Our target was an anti-sigma factor antagonist from Thiotrichaceae: MQVSTQTQGRFTIATILDTRMDATIAPQLKHSIAQLINEGHNCIILDISAVTFMDSSSLGALVSLLKMLGNRGDLIITGARGIVADLFKLTRMDRVFRMAVDVDTALGASLATA

Our starting binder was a nanobody: EVQLVESGGGVVQPGGSLRLSCAASGFTISSYFMAWYRQAAGIERELIASIFDFGFIFYVDSVKGRFTISRDNSENTMYLQMNSLRAEDTGLYYCARIDLISSLKEYWGQGTLVTVSS

Predicted structure:
């Protein structure tokens, strides 16, 4: 699993470089983001714009991360498209996660860079 | 051969309760995303409650606090306990299995009618 991270203001932008988020990478995804949370990065933008496939294992990992943050932080999913966007909408996970079309929109919606 | 059979629909007064059942065969319900949908006249079928294979449960706001989804893995059956029923809950209720893989294949029951009227 390949993840690129950047910090911008109070946000940590984690970009998933893999095209598939499935059972083979879900534990590593959870571990990598959990480490950021444990290091005090509680405002996370997860950019999944490169991801073309996602399954319930990956959704479970994301739910676990959301529960880990609780009300102390924020997890924003950006870049969901195609069948991945359909998955979120069909399962109503688009009502569970904060979502934005891209990283710039997520930063703007959160009153960016403060 | 995947089959889903709903039961438990009927006529009930406002404020009443019903329990819907979805008996599944051909697969193990705990291994899949399972959901209840509702279709009122002239409206698209809408998801109202769901349970993931990993145990997460979701409800739409209009039923949250009144409806409870559950499953009994020993009977391979999903339930919807509906309390404090309102006229707007009237409709055809479907259970569904949706494969959360690239195909997003859907399996549906035939539906059970719930009528809430005085």
């Amino acid at each position: 699993m390949q993840v690129s991270t950047q910090t911008q203001g109070r946000f940590t932008i984690a970009t998933i470089l893999d095209t598939r988020m499935d059972a083979t990478i879900a534990p590593q995804l959870k571990h990598s983001i959990a480490q950021l949370i444990n290091e005090g990065h509680n405002c996370i933008i997860l950019d999944i714009s490169a991801v073309t496939f996602m399954d319930s294992s990956s959704l479970g990992a994301l739910v676990s991360l959301l529960k880990m943050l609780g009300n102390r932080g924020d997890l924003i999913i950006t870049g969901a498209r195609g069948i991945v966007a359909d998955l979120f909408k069909l399962t109503r996970m688009d009502r569970v996660f904060r979502m934005a079309v891209d990283v710039d929109t997520a930063l703007g919606a959160s009153l960016a860079t403060a | 051969e995947v089959q889903l059979v709903e039961s438990g629909g009927g006529v009930v007064q406002p404020g009443g309760s019903l329990r819907l059942s979805c008996a599944a065969s051909g697969f193990t319900i705990s291994s899949y995303f399972m959901a209840w949908y509702r279709q009122a006249a002239g409206i698209e079928r809408e998801l109202i409650a769901s349970i993931f294979d990993f145990g997460f449960i979701f409800y739409v706001d209009s039923v949250k606090g009144r409806f409870t989804i559950s499953r009994d893995n020993s009977e391979n059956t999903m339930y919807l306990q509906m309390n404090s029923l309102r006229a707007e809950d009237t409709g055809l209720y479907y259970c569904a299995r949706i494969d959360l893989i690239s195909s997003l294949k859907e399996y549906w029951g035939q539906g059970t009618l719930v009528t809430v009227s005085s």

Let's begin with the site. The target's helices supplied a largely hydrophobic surface of L59, G60, V63, I83, L87, L90, M93 and V96, along with the polar S56, K67 and T91. Its loops added F53, M54, D55 and R92. Numbering runs sequentially along each chain, with no antibody scheme.

Every structure and binding outcome here was computed rather than measured. Each design was made from, and compared with, the best so far, which I'll call the baseline.

## Design 1

We began with F52→Y, D53→N, F56→I and I98→Y. In the binder's CDR2, F52 had touched target T91 and M93, D53 had hydrogen-bonded to target S56, and F56 had covered target V63, M93 and V96. I98, in CDR3, had no consistent partner.

The design ranked far lower and could not be placed reliably on the target. Disturbing CDR2 was the likely cause, though no single replacement could be blamed.

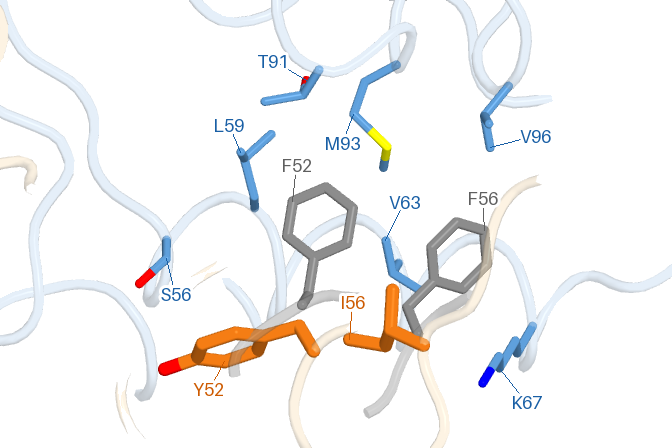
F56→I and F52→Y near target V63, T91, M93 and V96, with old side chains gray, new ones orange and target residues blue. Throughout, dashed lines are the polar contacts of just the one model drawn; the description keeps to bonds found in a majority of the models.

## Design 2

Next came D53→H alone, at the binder's hydrogen bond to target S56.

Predicted binding was sharply reduced, and the model of the complex was uncertain. Histidine is bulkier than aspartate and lacks its negative charge, so it probably could not meet the serine hydroxyl in the same way.

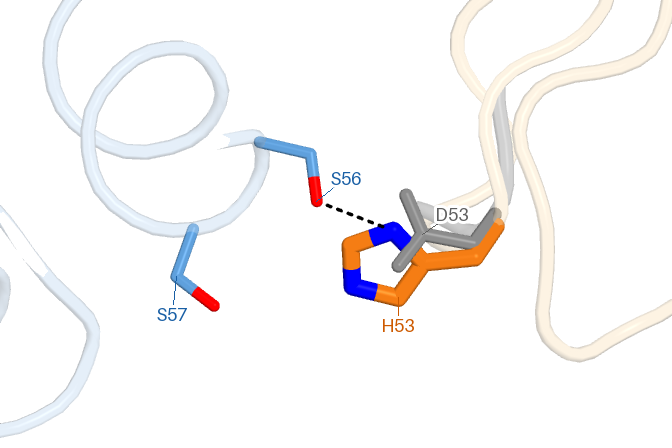
D53→H beside target S56 and S57.

## Design 3

Here the replacements were F33→Y, S50→Y, F56→S and S102→G. F33 in CDR1 had rested on target T91, which S50 in CDR2 only grazed. F56 had covered target V63, M93 and V96, and S102 in CDR3 had met target F53.

This combination was expected to reduce affinity greatly, and no dependable structure emerged. Losing the ring at 56 or crowding position 50 could each have contributed.

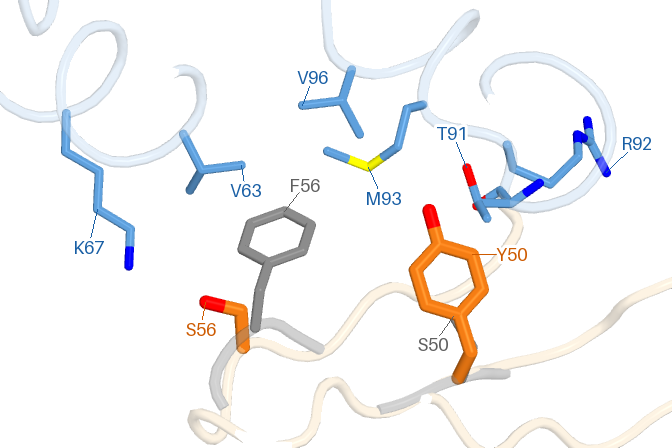
F56→S and S50→Y near target V63, T91, R92, M93 and V96.

## Design 4

F54→Y added a hydroxyl to a CDR2 ring that had lain along target S56, L59, G60 and V63.

The variant was predicted to bind far more weakly, with no clear placement. A helical glycine such as target G60 lets a ring approach closely, and that fit may have left no room for a polar group.

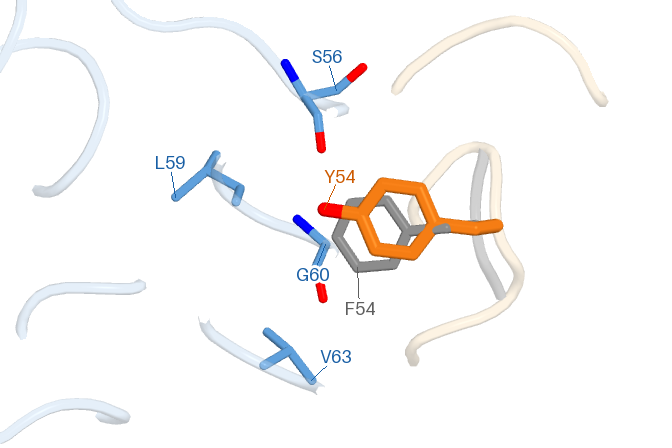
F54→Y with target S56, L59, G60 and V63.

## Design 5

S31→E put a negative charge in CDR1, where the serine had made no lasting contact.

Predicted binding was essentially unchanged, and the replacement was not kept. E31 found no steady partner either, presumably because it lay outside the interface. Binder F56 picked up target K67, with no evident benefit.

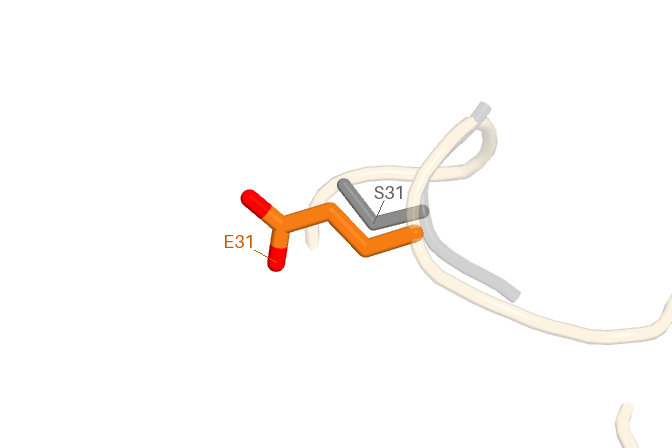
S31→E, with no target residue near enough to draw.

## Design 6

G55→R changed the CDR2 glycine between F54 and F56, which had no regular contact of its own.

It ranked far below the baseline, and its position on the target was unresolved. The old contacts could not explain that. Perhaps glycine allowed a turn that presented both rings, or perhaps arginine was repelled by nearby target K67.

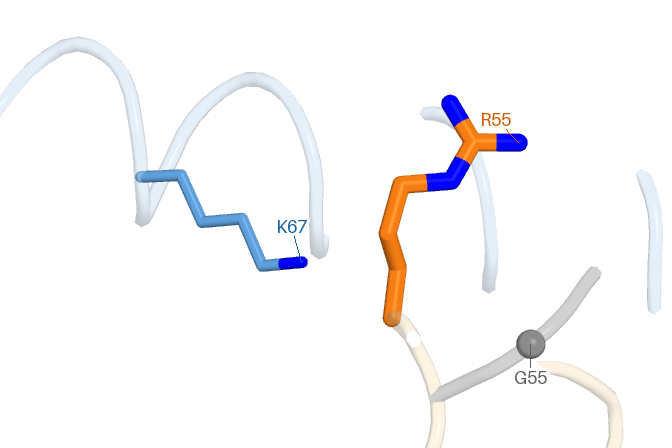
G55→R near target K67.

## Design 7

With D53→T, we returned to the binder's hydrogen-bond partner for target S56.

Threonine was predicted to weaken binding severely and gave no trustworthy complex. Since a small hydroxyl-bearing residue had fared as poorly as histidine, aspartate's charge or geometry seemed to matter beyond polarity alone.

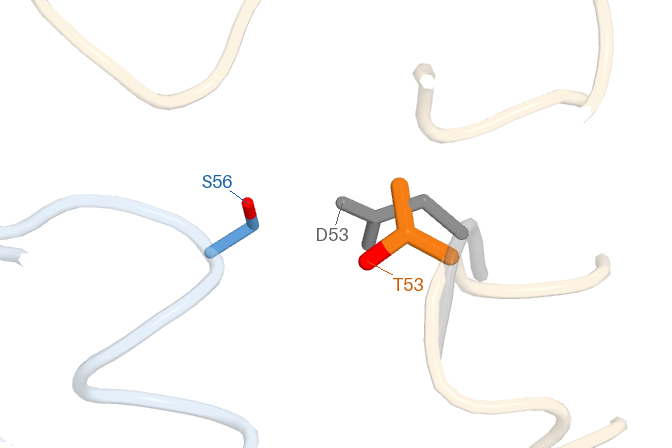
D53→T beside target S56.

## Design 8

This design combined F52→R, F56→L, S102→D and S103→Y. The two phenylalanines had together covered target V63, T91, M93 and V96. S102 had touched target F53, while S103 had no stable contact.

Predicted binding was greatly reduced, and the new contacts could not be assigned. Burying a charge at 52 was one plausible cost among several.

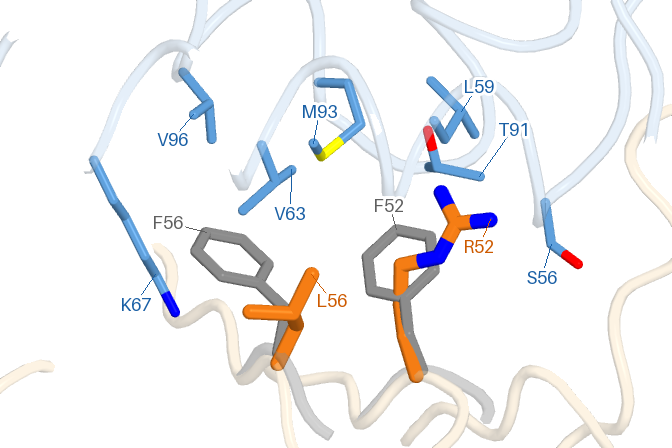
F52→R and F56→L near target V63, T91, M93 and V96.

## Design 9

Now consider F52→W, F54→N, I98→L and L104→W. F52 had met target T91 and M93, and F54 the target helix around G60. In CDR3, I98 had no steady partner, while L104 had leaned on target I83, D86 and L90.

The set ranked far lower, with no credible placement. The tryptophans may have been too large, and asparagine would offer little of the nonpolar surface F54 had provided.

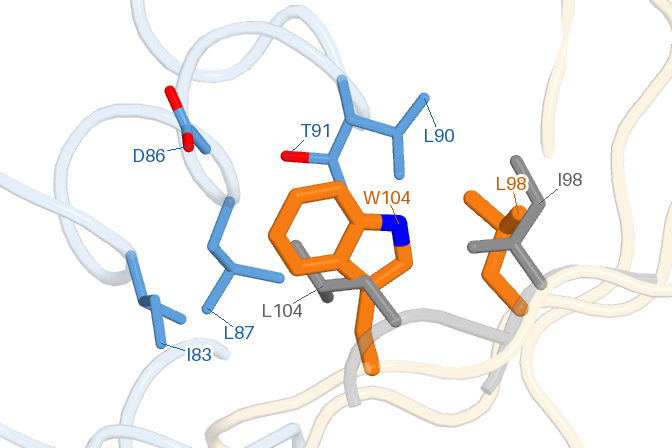
L104→W and I98→L near target I83, D86, L87 and L90.

## Design 10

F33→K, F52→P, F54→Y and I98→T came together. F33 and F52 had shared target T91, with F52 also reaching M93. F54 had covered the target's G60 patch, and I98 had made no persistent contact.

Affinity was expected to fall steeply, and the complex was poorly defined. F54→Y had done that alone, so we learned little about the other three.

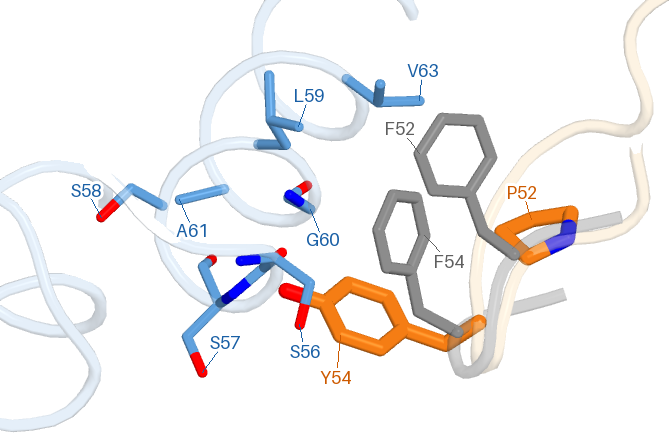
F54→Y and F52→P near target S56, L59, G60 and V63.

## Design 11

F52→Y was then tried alone, on the ring that had touched target T91 and M93.

It ranked lower, though less drastically than design 1. Y52 kept target M93 and hydrogen-bonded to the backbone of T91. Binder E106 gained target L90, but binder F56 lost M93. The new hydrogen bond apparently did not repay the disturbed hydrophobic packing.

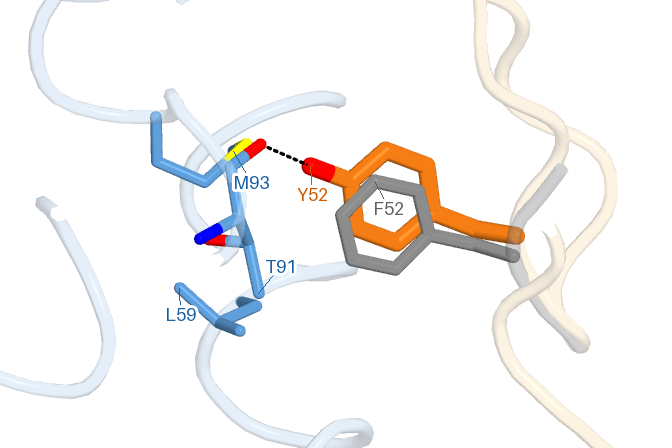
F52→Y with target L59, T91 and M93.

## Design 12

L100→F enlarged a CDR3 residue that had sat against target L87 and T91.

This variant was predicted to bind more weakly. F100 kept both partners and reached target L59, while framework L47 gained target T91. However, binder F52 lost T91 and binder L104 lost I83, suggesting that the ring displaced its neighbours.

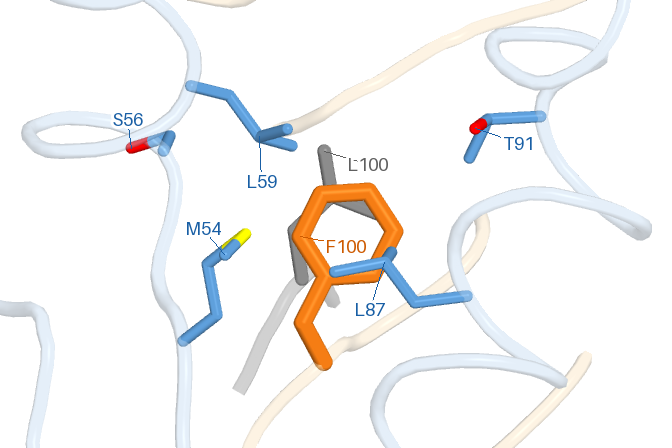
L100→F with target L59, L87 and T91.

## Design 13

F54→V put a short, branched side chain where the ring had spanned target S56, L59, G60 and V63.

A large loss of affinity was predicted, without a reliable structure. Valine probably could not cover that stretch of helix. Taken with tyrosine, it pointed to a preference for a flat, wholly nonpolar ring.

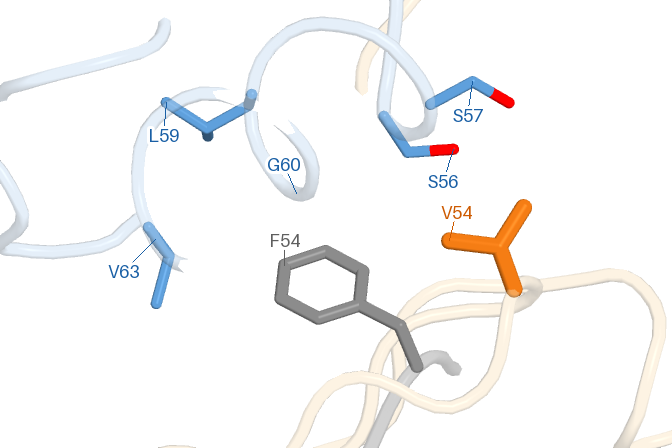
F54→V with target S56, L59, G60 and V63.

## Design 14

The baseline, still the starting sequence, next received F58→V, S102→G, L104→I and E106→R. F58 in CDR2 had touched target R92, R95 and V96. In CDR3, S102 had met target F53, L104 had met I83, D86 and L90, and E106 had brushed L90.

Predicted binding was improved, and all four replacements entered the baseline. G102 formed a backbone-to-backbone hydrogen bond with target M54. V58 retained only target R92, I104 kept leucine's partners, and R106 still only brushed target L90.

Elsewhere, binder F52 gained target L59, binder F56 gained K67, and binder V60 took over from L47 against R92. Glycine may have let CDR3 settle more comfortably, but this design alone could not assign the credit.

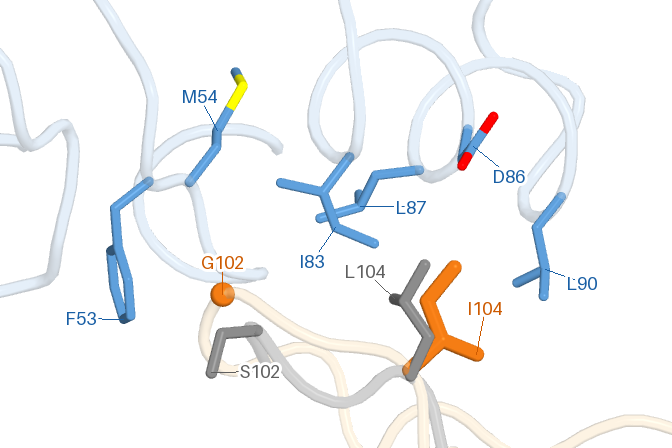
L104→I and S102→G near target F53, M54, I83, D86 and L90.

## Design 15

F56→Q, I101→L, S103→K and R106→K followed. F56 had contacted target V63, K67, M93 and V96. The others had only skimmed the target: I101 at F53, M54 and D55, S103 at I83, and R106 at L90.

The design ranked far lower and had no convincing placement. I would suspect polar glutamine on a hydrophobic patch, although F56 was never replaced alone.

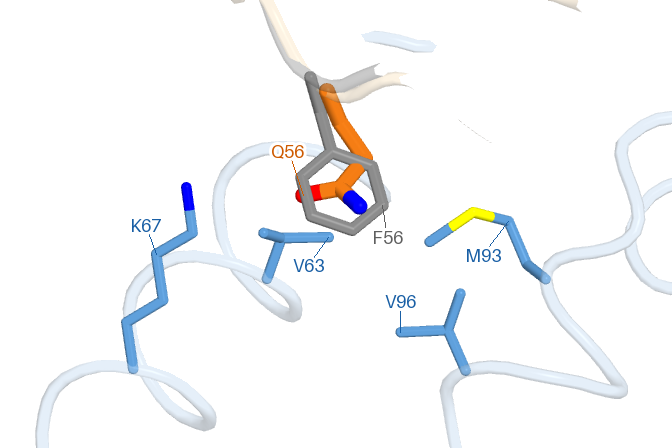
F56→Q with target V63, K67, M93 and V96.

## Design 16

I104→L restored leucine where isoleucine had touched target I83, D86 and L90.

Predicted binding was about the same, so I104 stayed. Leucine kept those partners and added target L87, and binder I101 gained target F53. Meanwhile, binder V58 and V60 lost target R92, and G102 lost its hydrogen bond. Either aliphatic side chain seemed to suit this patch.

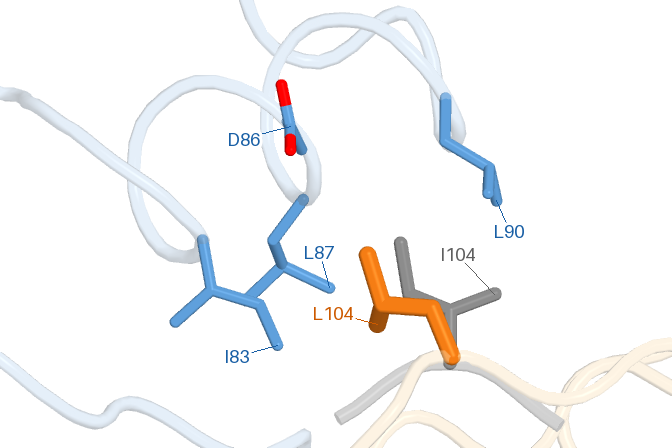
I104→L with target I83, D86, L87 and L90.

## Design 17

G102→S restored serine where the binder's backbone had hydrogen-bonded to target M54.

The reversal was predicted to weaken binding, so G102 remained. Serine rested on target F53 without that bond, while binder V60 lost target R92 and binder I104 lost D86. This isolated glycine as a contributor to design 14, probably through its small size or backbone freedom.

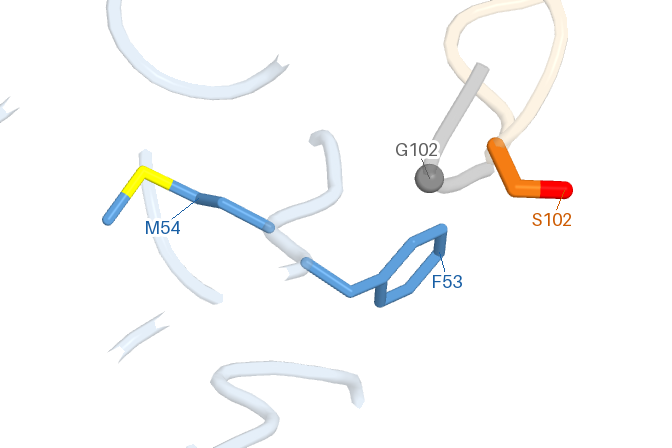
G102→S beside target F53 and M54.

## Design 18

F52→S removed the ring that had bridged target L59, T91 and M93.

It was expected to reduce affinity drastically, and the binder could not be positioned with confidence. Serine likely left a gap in the hydrophobic packing.

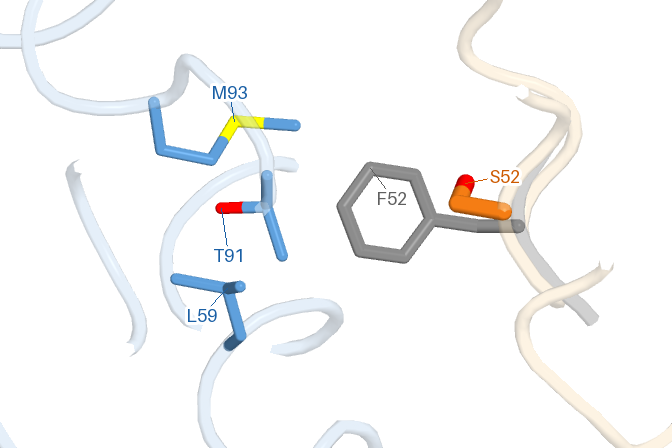
F52→S with target L59, T91 and M93.

## Design 19

I101→G removed a CDR3 side chain at a position that had only grazed target F53, M54 and D55.

The design ranked higher and became the baseline. G101 grazed the same residues, and binder G102 lost its hydrogen bond to target M54, so the contacts did not explain the gain. Adjacent glycines may have eased strain in the loop.

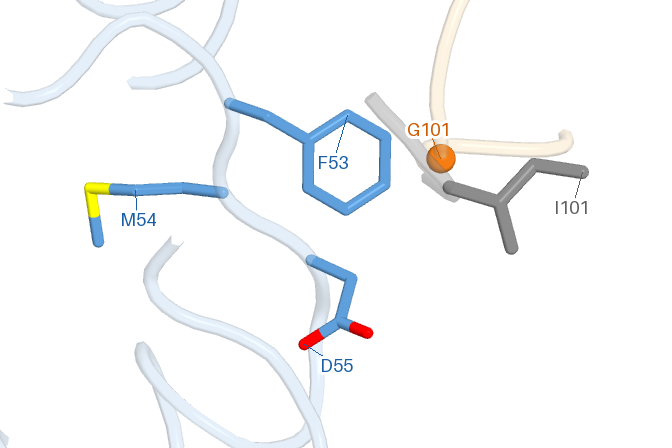
I101→G beside target F53, M54 and D55.

## What the predictions favored

Design 19 was the best overall: EVQLVESGGGVVQPGGSLRLSCAASGFTISSYFMAWYRQAAGIERELIASIFDFGFIVYVDSVKGRFTISRDNSENTMYLQMNSLRAEDTGLYYCARIDLGGSIKRYWGQGTLVTVSS

It carried F58→V, I101→G, S102→G, L104→I and E106→R. It ranked far higher than the start, although its interface was predicted with only moderate confidence.

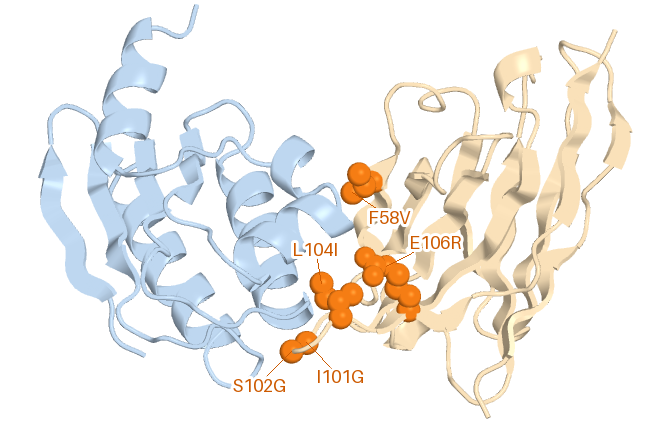
The whole final complex, with the target pale blue, the binder pale orange and side chains that differ from the start as orange spheres.

So what did this target want? The predictions favored nonpolar rings in CDR2: F52 against target L59, T91 and M93, F54 over the helix at G60, and, on less direct evidence, F56 against V63, K67, M93 and V96. Among those rings, they favored glycine at 55 and aspartate at 53, hydrogen-bonded to target S56. Around them, binder F33 met target T91, and binder L47 and V58 met R92.

In CDR3, aliphatic side chains carried the modelled interface, with L100 on target L87 and T91, and I98 and I104 on L90. Leucine served about equally at 104. Beside the target's F53 loop, glycine was preferred at both 101 and 102.

The predictions argued against adding hydroxyls to binder F52 or F54, shrinking either ring, putting arginine at 55, or enlarging L100 to phenylalanine. An extra contact or hydrogen bond was no guarantee of better predicted binding, particularly when neighbouring residues lost their packing.